# Fitting a nanobody to the YdaS antitoxin

How can a binder cover a surface where oily side chains sit among charged and polar groups? Burying leucine or tryptophan is generally favorable, but a polar group taken out of water needs a new hydrogen-bond partner. That is the problem posed by this site on YdaS, the antitoxin of a Burkholderiaceae YdaST toxin-antitoxin system.

Target sequence: MDMLNHTPNPNVAEALDLLGGDSAVARLLNVRPWAISKWRKSIPPGRVLWLAEQTGWRKTPHQLCPEIYPNERDGMPLSLQLAQVPA

Starting nanobody (VHH) sequence: QVQLVESGGGMVQPGGSLRLSCAASGFTFSSGGMSWVRRAPGKGPEWVSDIYGIYSITYYADSVKGRFTISRDNAKNTLYLQMNSLKPEDTALYYCVKQSHYNGEWYFSWGQGTQVTVSS

Computed backbone of the complex, before any changes:
Amino acid sequence: MDMLNHTPNPNVAEALDLLGGDSAVARLLNVRPWAISKWRKSIPPGRVLWLAEQTGWRKTPHQLCPEIYPNERDGMPLSLQLAQVPA
Amino acid sequence: QVQLVESGGGMVQPGGSLRLSCAASGFTFSSGGMSWVRRAPGKGPEWVSDIYGIYSITYYADSVKGRFTISRDNAKNTLYLQMNSLKPEDTALYYCVKQSHYNGEWYFSWGQGTQVTVSS
């Protein structure tokens, strides 16, 4: 049982709302809104970068799925990562 | 297959303006991330600007903020860079770049570049 799939991630919900809600996102992907509403409980791993990109990285892959993107700038485009000085 | 063709470069005096275009094909244009990158003589690539998402969220390098504007026309599958108040240090080969991601990995497709020369 994957307990994380039953805990809402507020960053996913906020990202969907930034894009105009489930219906707006569904139109972008040419799917029905109920397919998007399932993301509020568990975003498919393959959709994390796409969703982050649509928000203009205002919601990062780390914020959307810290299990796969454990560091704050993981999964971000190289241009935005270069703004951060490497340790 | 991704195809990117830049145009609009040329010679211009300092303080002048140019508008670069990038005709794009072979991918879904309207929502993907795109960039302008430049390579000045004797230097490595320098990121200039990005545009992302359906709301066209933009980012700029500090060296061009306030002078350059990235935009796109989804009906024409065309990315633009409006360059105002041009300086000699803006002289470079300017590339249109498509940033793509699949399974957590980044992929980049580059155009051939268009030359911008800013000289008295």
């Amino acid at each position: 049982m994957d307990m994380l799939n039953h805990t809402p991630n507020p960053n996913v919900a906020e990202a969907l709302d930034l894009l105009g809600g489930d219906s707006a996102v569904a139109r972008l992907l040419n799917v029905r809104p109920w397919a998007i509403s399932k993301w509020r409980k568990s975003i498919p791993p393959g959709r994390v970068l796409w969703l982050a990109e649509q928000t203009g990285w205002r919601k990062t892959p780390h914020q959307l799925c810290p299990e796969i993107y454990p560091n704050e700038r993981d999964g971000m485009p190289l241009s935005l990562q270069l703004a951060q000085v490497p340790a | 297959q991704v195809q990117l063709v830049e145009s609009g470069g040329g010679m211009v005096q300092p303080g002048g303006s140019l508008r670069l275009s990038c005709a794009a094909s072979g991918f879904t244009f309207s929502s993907g991330g795109m960039s302008w990158v430049r390579r000045a003589p004797g230097k490595g690539p320098e990121w200039v600007s990005d545009i992302y998402g359906i709301y066209s969220i933009t980012y700029y390098a500090d060296s061009v903020k306030g002078r350059f504007t990235i935009s796109r026309d989804n009906a024409k599958n065309t990315l633009y860079l409006q360059m105002n108040s041009l300086k000699p240090e803006d002289t470079a080969l300017y590339y249109c770049v498509k940033q793509s991601h699949y399974n957590g990995e980044w992929y980049f497709s580059w155009g051939q570049g268009t030359q911008v020369t800013v000289s008295s």

All structures and binding effects here come from computation, not experiment. Numbering is sequential along each chain, with no antibody scheme, and CDR1, CDR2 and CDR3 are the binder's variable loops. Each design mutates the reference, the best binder so far, and is compared with it. The first reference is the starting nanobody, which has no reliably predicted position on the target.

## Design 1

Q: What happens to binding with three CDR2 mutations, Y to F at position 52, Y to I at position 55 and Y to G at position 59?

A: It is predicted to weaken. All three positions lose a hydroxyl and two lose a ring, but neither binder docks reliably, so contacts cannot explain the decline.

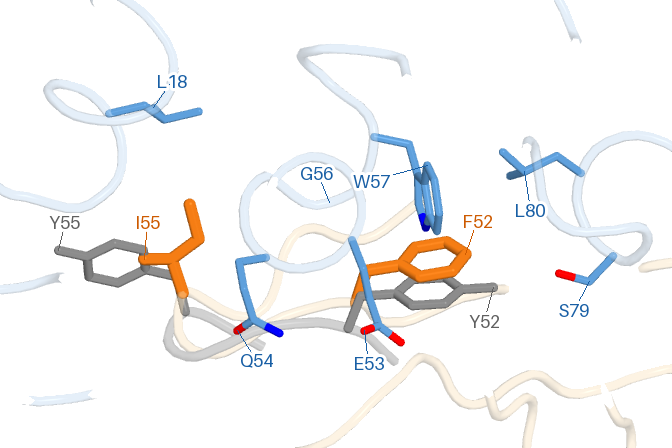
Y to F at position 52 and Y to I at position 55, with old side chains gray, new ones orange and target residues, including E53, W57 and S79, blue. Dashes in these pictures mark polar contacts in a single prediction; some don't hold up in repeat predictions, and the text doesn't count them.

## Design 2

Q: How does Y to H at position 59, in CDR2, alter the interaction?

A: The modelled interaction is diminished. Histidine offers a smaller, more polar ring, though without a dependable structure the cause stays open.

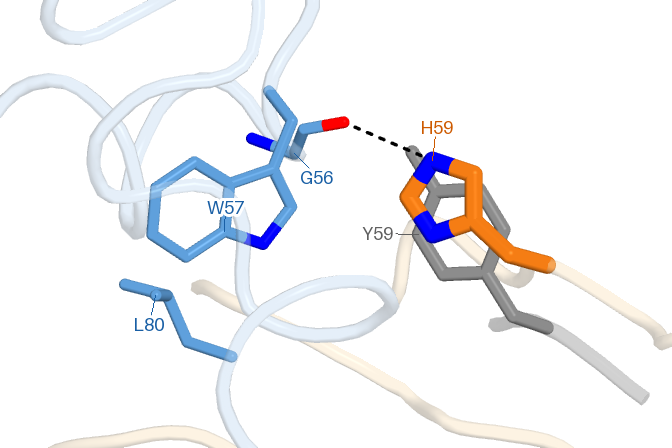
Y to H at position 59, with target G56, W57 and L80.

## Design 3

Q: True or false: H to M at position 101, in CDR3, would boost affinity.

A: False; predicted affinity goes down. A flexible thioether replaces a ring capable of hydrogen bonding, but the binder's placement remains too uncertain to identify a lost contact.

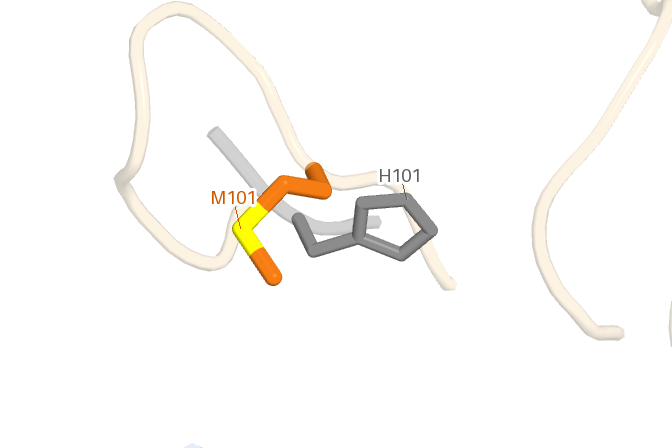
H to M at position 101, with the old binder overlaid on the new pose and no target residue near enough to draw.

## Design 4

Q: What happens to binding with S to T at position 31, G to S at position 32 and I to V at position 57?

A: It is predicted to improve, and this design becomes the reference. The binder now docks in a well-defined way. In CDR1, T31 rests against target Q54 and hydrogen-bonds to it through the binder's backbone, while S32 grazes target E53. In CDR2, V57 lies against target G56. No single mutation can be given the credit.

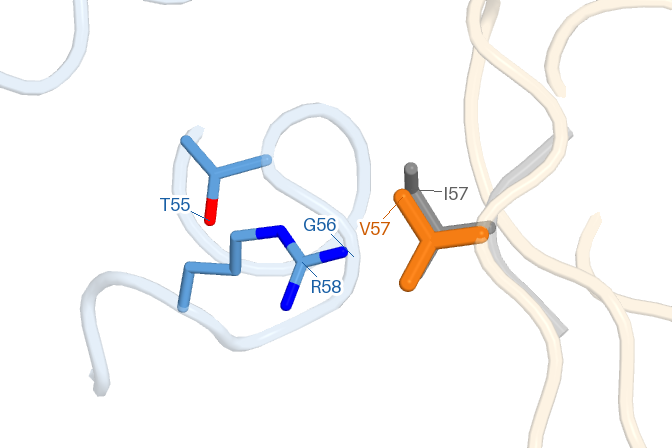
I to V at position 57, with target T55, G56 and R58.

## Design 5

Q: How does Y to F at position 55, in CDR2, alter the interaction?

A: It leaves the predicted interaction about the same, and the reference stands. Either ring sits against target L19, suggesting that the hydroxyl adds little to this nonpolar contact.

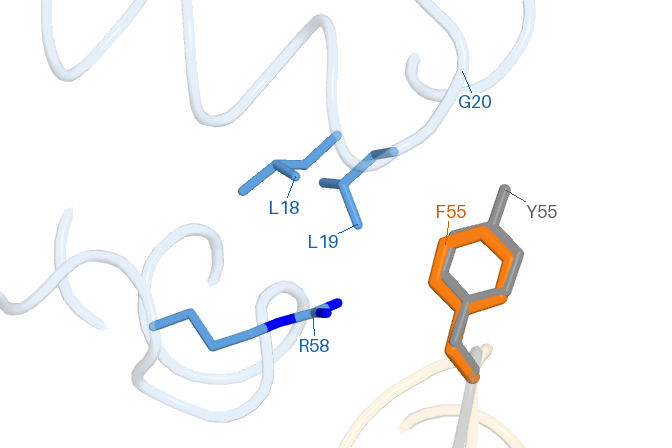
Y to F at position 55, with target L18, L19 and R58.

## Design 6

Q: True or false: F to Y at position 108, in CDR3, would boost affinity.

A: True, predicted affinity goes up, and the mutation is kept. Binder F108 leans on target L78, whereas Y108 only brushes it. Elsewhere, hydrogen bonds appear between the backbone of binder I54 and target Q54, and between binder W106 and the backbone of target G75. The benefit may therefore be indirect, through a change in how the loops settle.

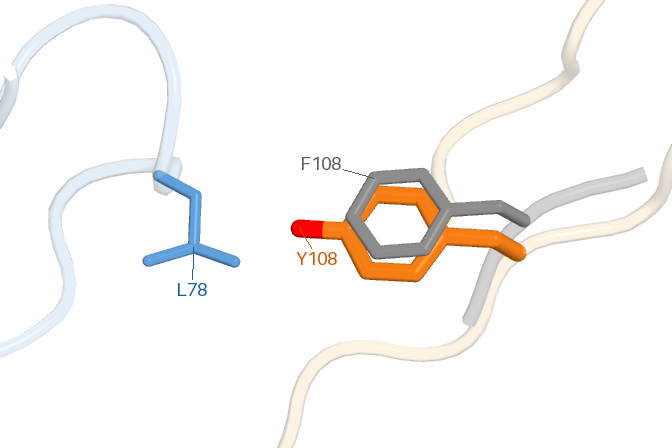
F to Y at position 108, with target L78.

## Design 7

Q: What happens to binding with Y to V at position 52, G to N at position 53 and I to T at position 54?

A: Predicted binding gets much weaker, and the docking becomes uncertain. In the reference, CDR2 residue Y52 nestles against target E53, W57 and P77 and hydrogen-bonds to target S79. Binder G53 skims target E53 and Q54, and binder I54 meets target L28. Lost nonpolar contact or crowding at position 53 could each contribute.

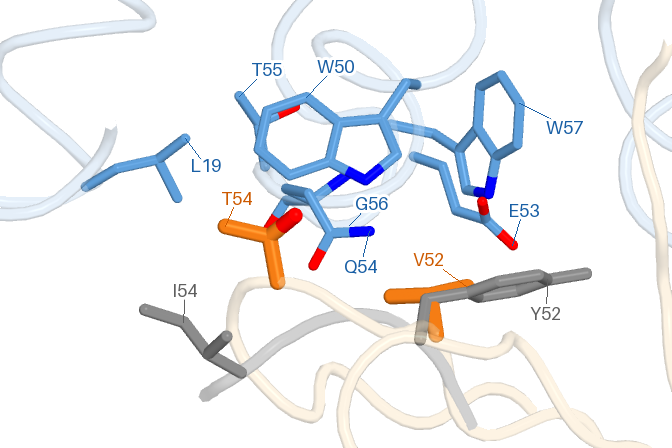
Y to V at position 52 and I to T at position 54, overlaid on the reference pose, with target E53, Q54 and W57.

## Design 8

Q: How do S to T at position 32, G to R at position 53 and Y to T at position 59 alter the interaction?

A: The computed interaction is greatly diminished, with no reliable placement. Binder S32 and G53 lie close to target E53 in the reference, so larger residues may not fit. Threonine is also probably too short to replace binder Y59, which hydrogen-bonds to the backbone of target G56 and contacts target L80.

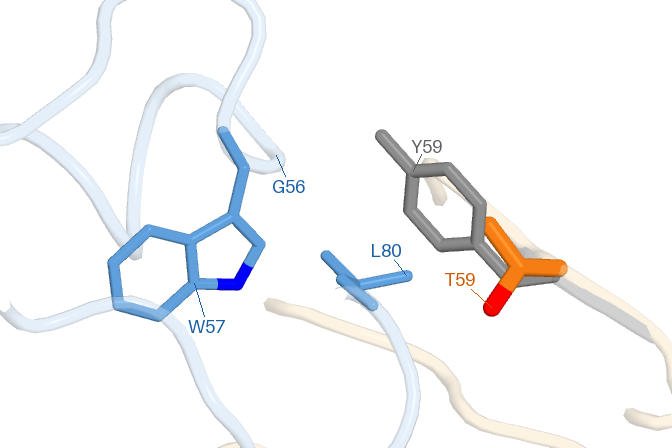
Y to T at position 59, overlaid on the reference pose, with target G56, W57 and L80.

## Design 9

Q: True or false: Y to A at position 55 would boost affinity.

A: False; predicted affinity stays roughly level, so the reference is unchanged. Alanine gives up the contact with target L19 and only grazes target Q54 and R58, while binder Y52 loses its packing against target E53. The ring at position 55 appears dispensable.

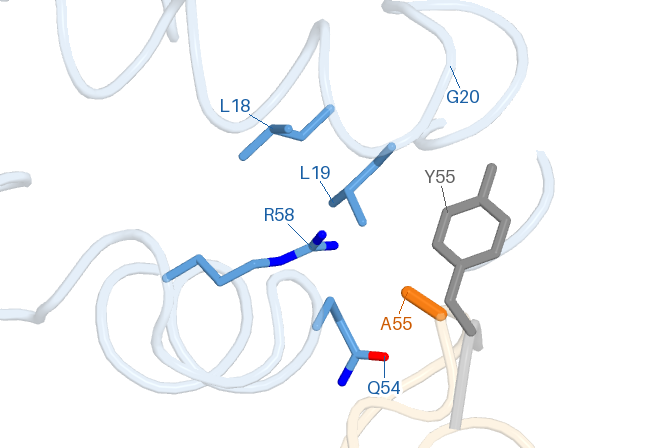
Y to A at position 55, with target L19, Q54 and R58.

## Design 10

Q: What happens to binding with G to A at position 33, Y to F at position 55 and H to Y at position 101?

A: It is predicted to weaken sharply, and no clear docking remains. In the reference, both the backbone of binder G33 and binder H101 hydrogen-bond to target E53, and H101 also lies against target L49 and W50. The mutation at position 55 is neutral alone in design 5, so added bulk around target E53 is the likelier cause.

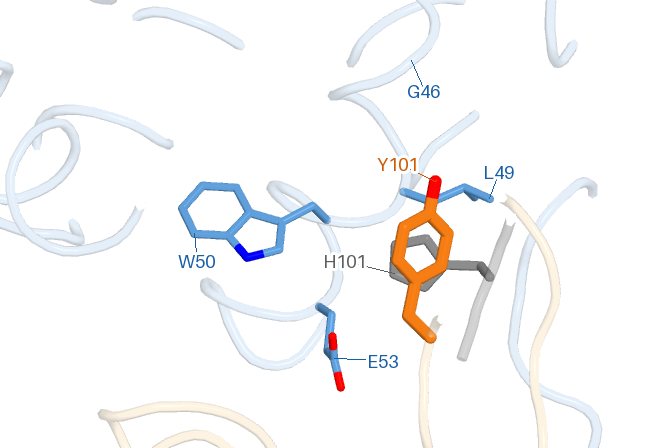
H to Y at position 101, with target L49, W50 and E53.

## Design 11

Q: How does H to V at position 101 alter the interaction?

A: The predicted interaction is greatly diminished. Valine still reaches target L49, but loses target W50 and has no side-chain donor for target E53. Hydrogen bonds from binder I54 to target Q54 and from binder W106 to the backbone of target M76 also disappear. Histidine probably suits this mixed patch because one ring supplies both a flat surface and a polar partner.

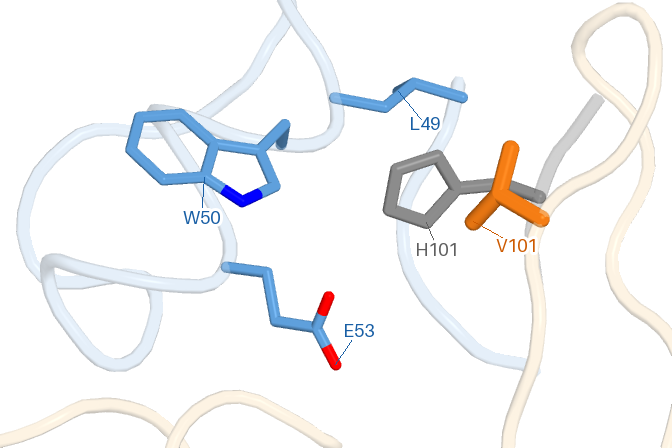
H to V at position 101, with target L49, W50 and E53.

## Design 12

Q: True or false: Y to L at position 52, G to H at position 53 and Q to D at position 99 would boost affinity.

A: False; predicted affinity drops steeply, and the binder's position becomes unclear. CDR2 loses the tyrosine that bonds to target S79 and gains bulk next door. In CDR3, Q99 lightly touches target E53 and P77, so aspartate there might repel the glutamate. These effects cannot be separated here.

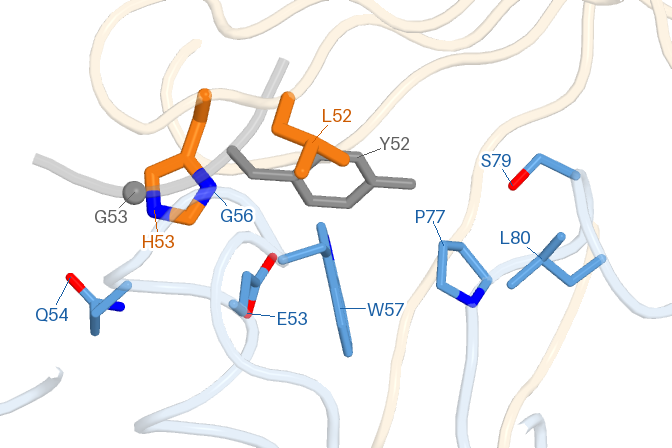
Y to L at position 52 and G to H at position 53, with target E53, W57, P77 and S79.

## Design 13

Q: What happens to binding with G to R at position 33, in CDR1?

A: Modelled binding gets much weaker, without a trustworthy docking. Arginine might seem a natural partner for target E53, but binder G33 already bonds to that residue through its backbone. Such a close approach probably leaves no room for a long side chain, whatever its charge.

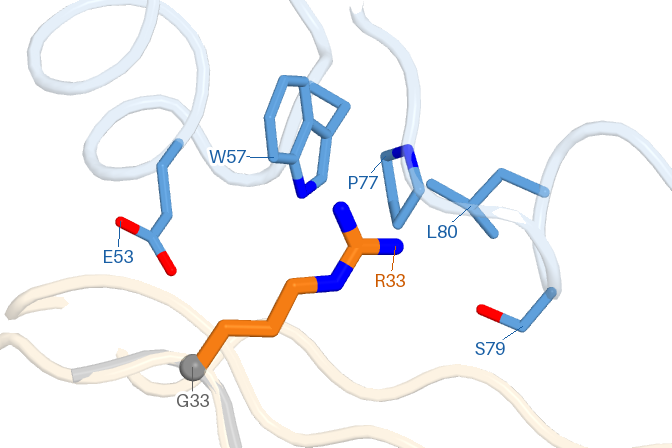
G to R at position 33, overlaid on the reference pose, with target E53, W57 and P77.

## Design 14

Q: How do T to L at position 31, V to D at position 57 and Y to S at position 59 alter the interaction?

A: The interaction is predicted to be far weaker, and the complex is poorly defined. The mutations affect binder T31's contact with target Q54, V57's with target G56, and Y59's with target G56 and L80. Burying aspartate may be costly, and serine lacks tyrosine's reach, but neither explanation is tested alone.

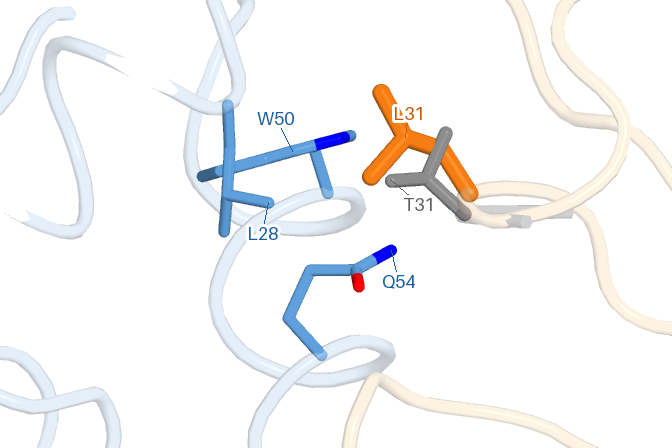
T to L at position 31, with target L28, W50 and Q54.

## Design 15

Q: True or false: Y to L at position 55, N to D at position 103 and Y to F at position 107 would boost affinity.

A: True, predicted affinity rises greatly, and all three mutations enter the reference. Where binder Y55 meets target L19, L55 fits against target L18, L19 and T55. CDR3 positions 103 and 107 make no lasting target contact before or after.

In the binder's framework, V37 and P45 gain contact with target V85, and P45 adds a backbone-to-backbone hydrogen bond with it. Binder W106 loses its bond to the backbone of target M76. Branched leucine plausibly fits the leucine patch better than a ring or alanine, but its share of the gain is unknown.

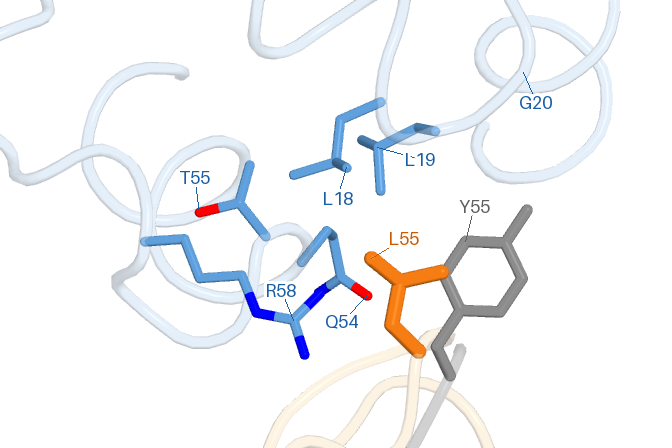
Y to L at position 55, with target L18, L19 and T55.

## Design 16

Q: What happens to binding with Y to P at position 52, G to A at position 53 and Y to N at position 59?

A: It is expected to get much weaker, and no convincing placement emerges. In the reference, both tyrosines touch target L80, with Y52 bonding to target S79 and Y59 to the backbone of target G56. Both rings are removed, and proline followed by alanine may also distort CDR2 beside target E53 and Q54.

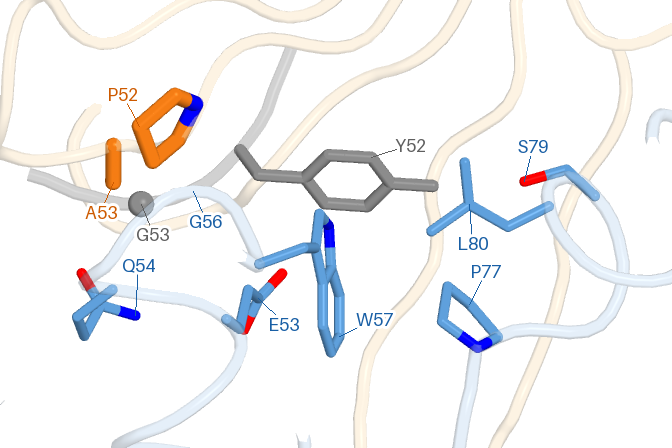
Y to P at position 52 and G to A at position 53, with target E53, W57, S79 and L80.

## Design 17

Q: How do T to R at position 31, I to V at position 54 and Y to L at position 59 alter the interaction?

A: The modelled interaction is severely diminished, with uncertain docking. Arginine may crowd target Q54 where threonine fits, valine may fall short of target L28, and leucine cannot reproduce tyrosine's hydrogen bond to target G56. Any of these could contribute.

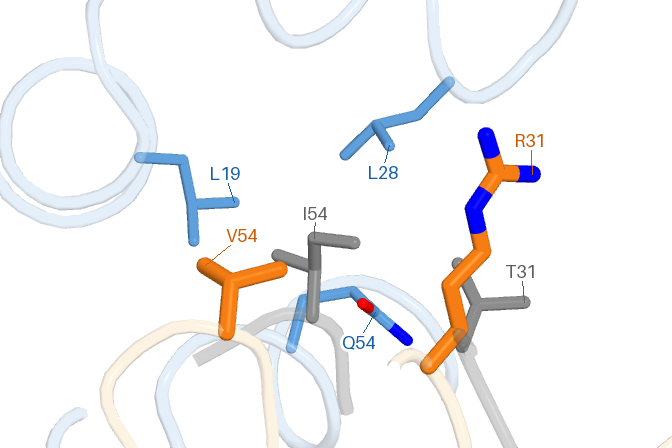
I to V at position 54 and T to R at position 31, with target L19, L28 and Q54.

## Design 18

Q: True or false: D to E at position 50, in CDR2, would boost affinity.

A: False; predicted affinity falls a long way. Both acids hydrogen-bond to target S79, yet binder V37 and P45 lose their hold on target V85, including the backbone hydrogen bond. The extra methylene may displace that stretch of the target from the framework, even though the charge and local bond are preserved.

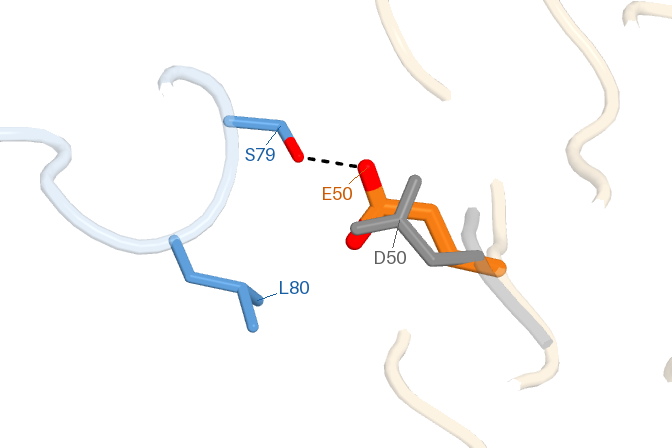
D to E at position 50, with target S79 and L80.

## Design 19

Q: What happens to binding with Y to L at position 52?

A: Predicted binding gets much weaker, and the docking is no longer reliable. Binder Y52 contacts target E53, W57, P77 and L80 while hydrogen-bonding to target S79. This single mutation suggests that hydrophobicity is not enough, though it does not separate the value of the ring from that of the hydroxyl.

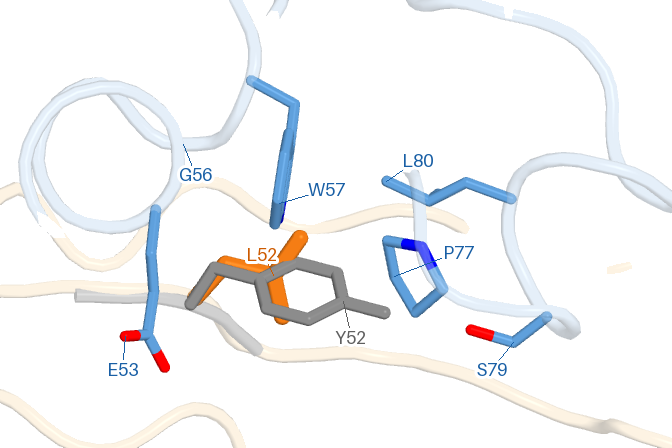
Y to L at position 52, with target E53, W57, P77, S79 and L80.

## What this target wants from a binder

Design 15 is the best overall, with a confidently modelled interface and far better predicted binding than the start. It carries T31, S32 and V57 from design 4, Y108 from design 6, and its own L55, D103 and F107.

Final sequence: QVQLVESGGGMVQPGGSLRLSCAASGFTFSTSGMSWVRRAPGKGPEWVSDIYGILSVTYYADSVKGRFTISRDNAKNTLYLQMNSLKPEDTALYYCVKQSHYDGEWFYSWGQGTQVTVSS

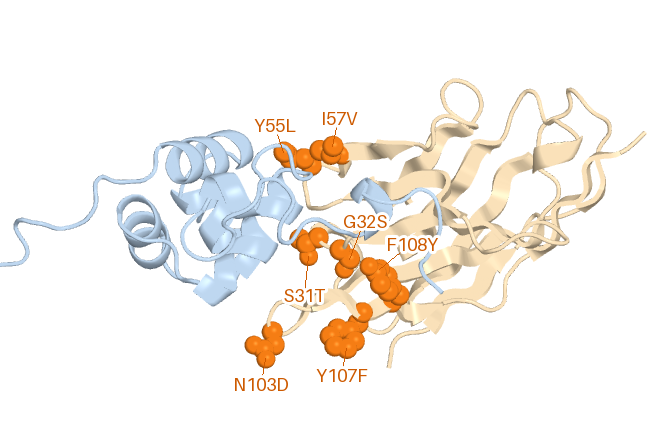
The whole final complex, with the target pale blue, the binder pale orange and side chains that differ from the start as orange spheres.

At the core, the predictions favor rings that both pack and hydrogen-bond. Single mutations support binder Y52, against target W57, P77 and S79, and binder H101, against target L49, W50 and E53. Binder Y59 plays a similar part at target G56 and L80, on less direct evidence. So does the untested binder W106, which contacts target W57, M76 and P77 and bonds to the backbone of target G75.

Where the chains come close, the predictions favor compact binder residues: glycine at 33, aspartate at 50 and, judging only from combined mutations, threonine at 31 and glycine at 53. Binder D50 and Q99 join Y52 in bonding to target S79.

Around this core, the favored design uses aliphatic side chains, with I54 on target L28, V57 on target G56, and L55, at a tolerant position, on target L18 and L19. Framework residues V37, P45, W47 and W110 gather around target V85, and W47 pairs its backbone with that of target A83.

The predictions argue against aliphatic replacements at binder positions 52 and 101, added bulk at 33 and a longer acid at 50. More tentatively, they disfavor enlarging position 53, removing the tyrosine at 59, or placing negative charge at 57 or 99.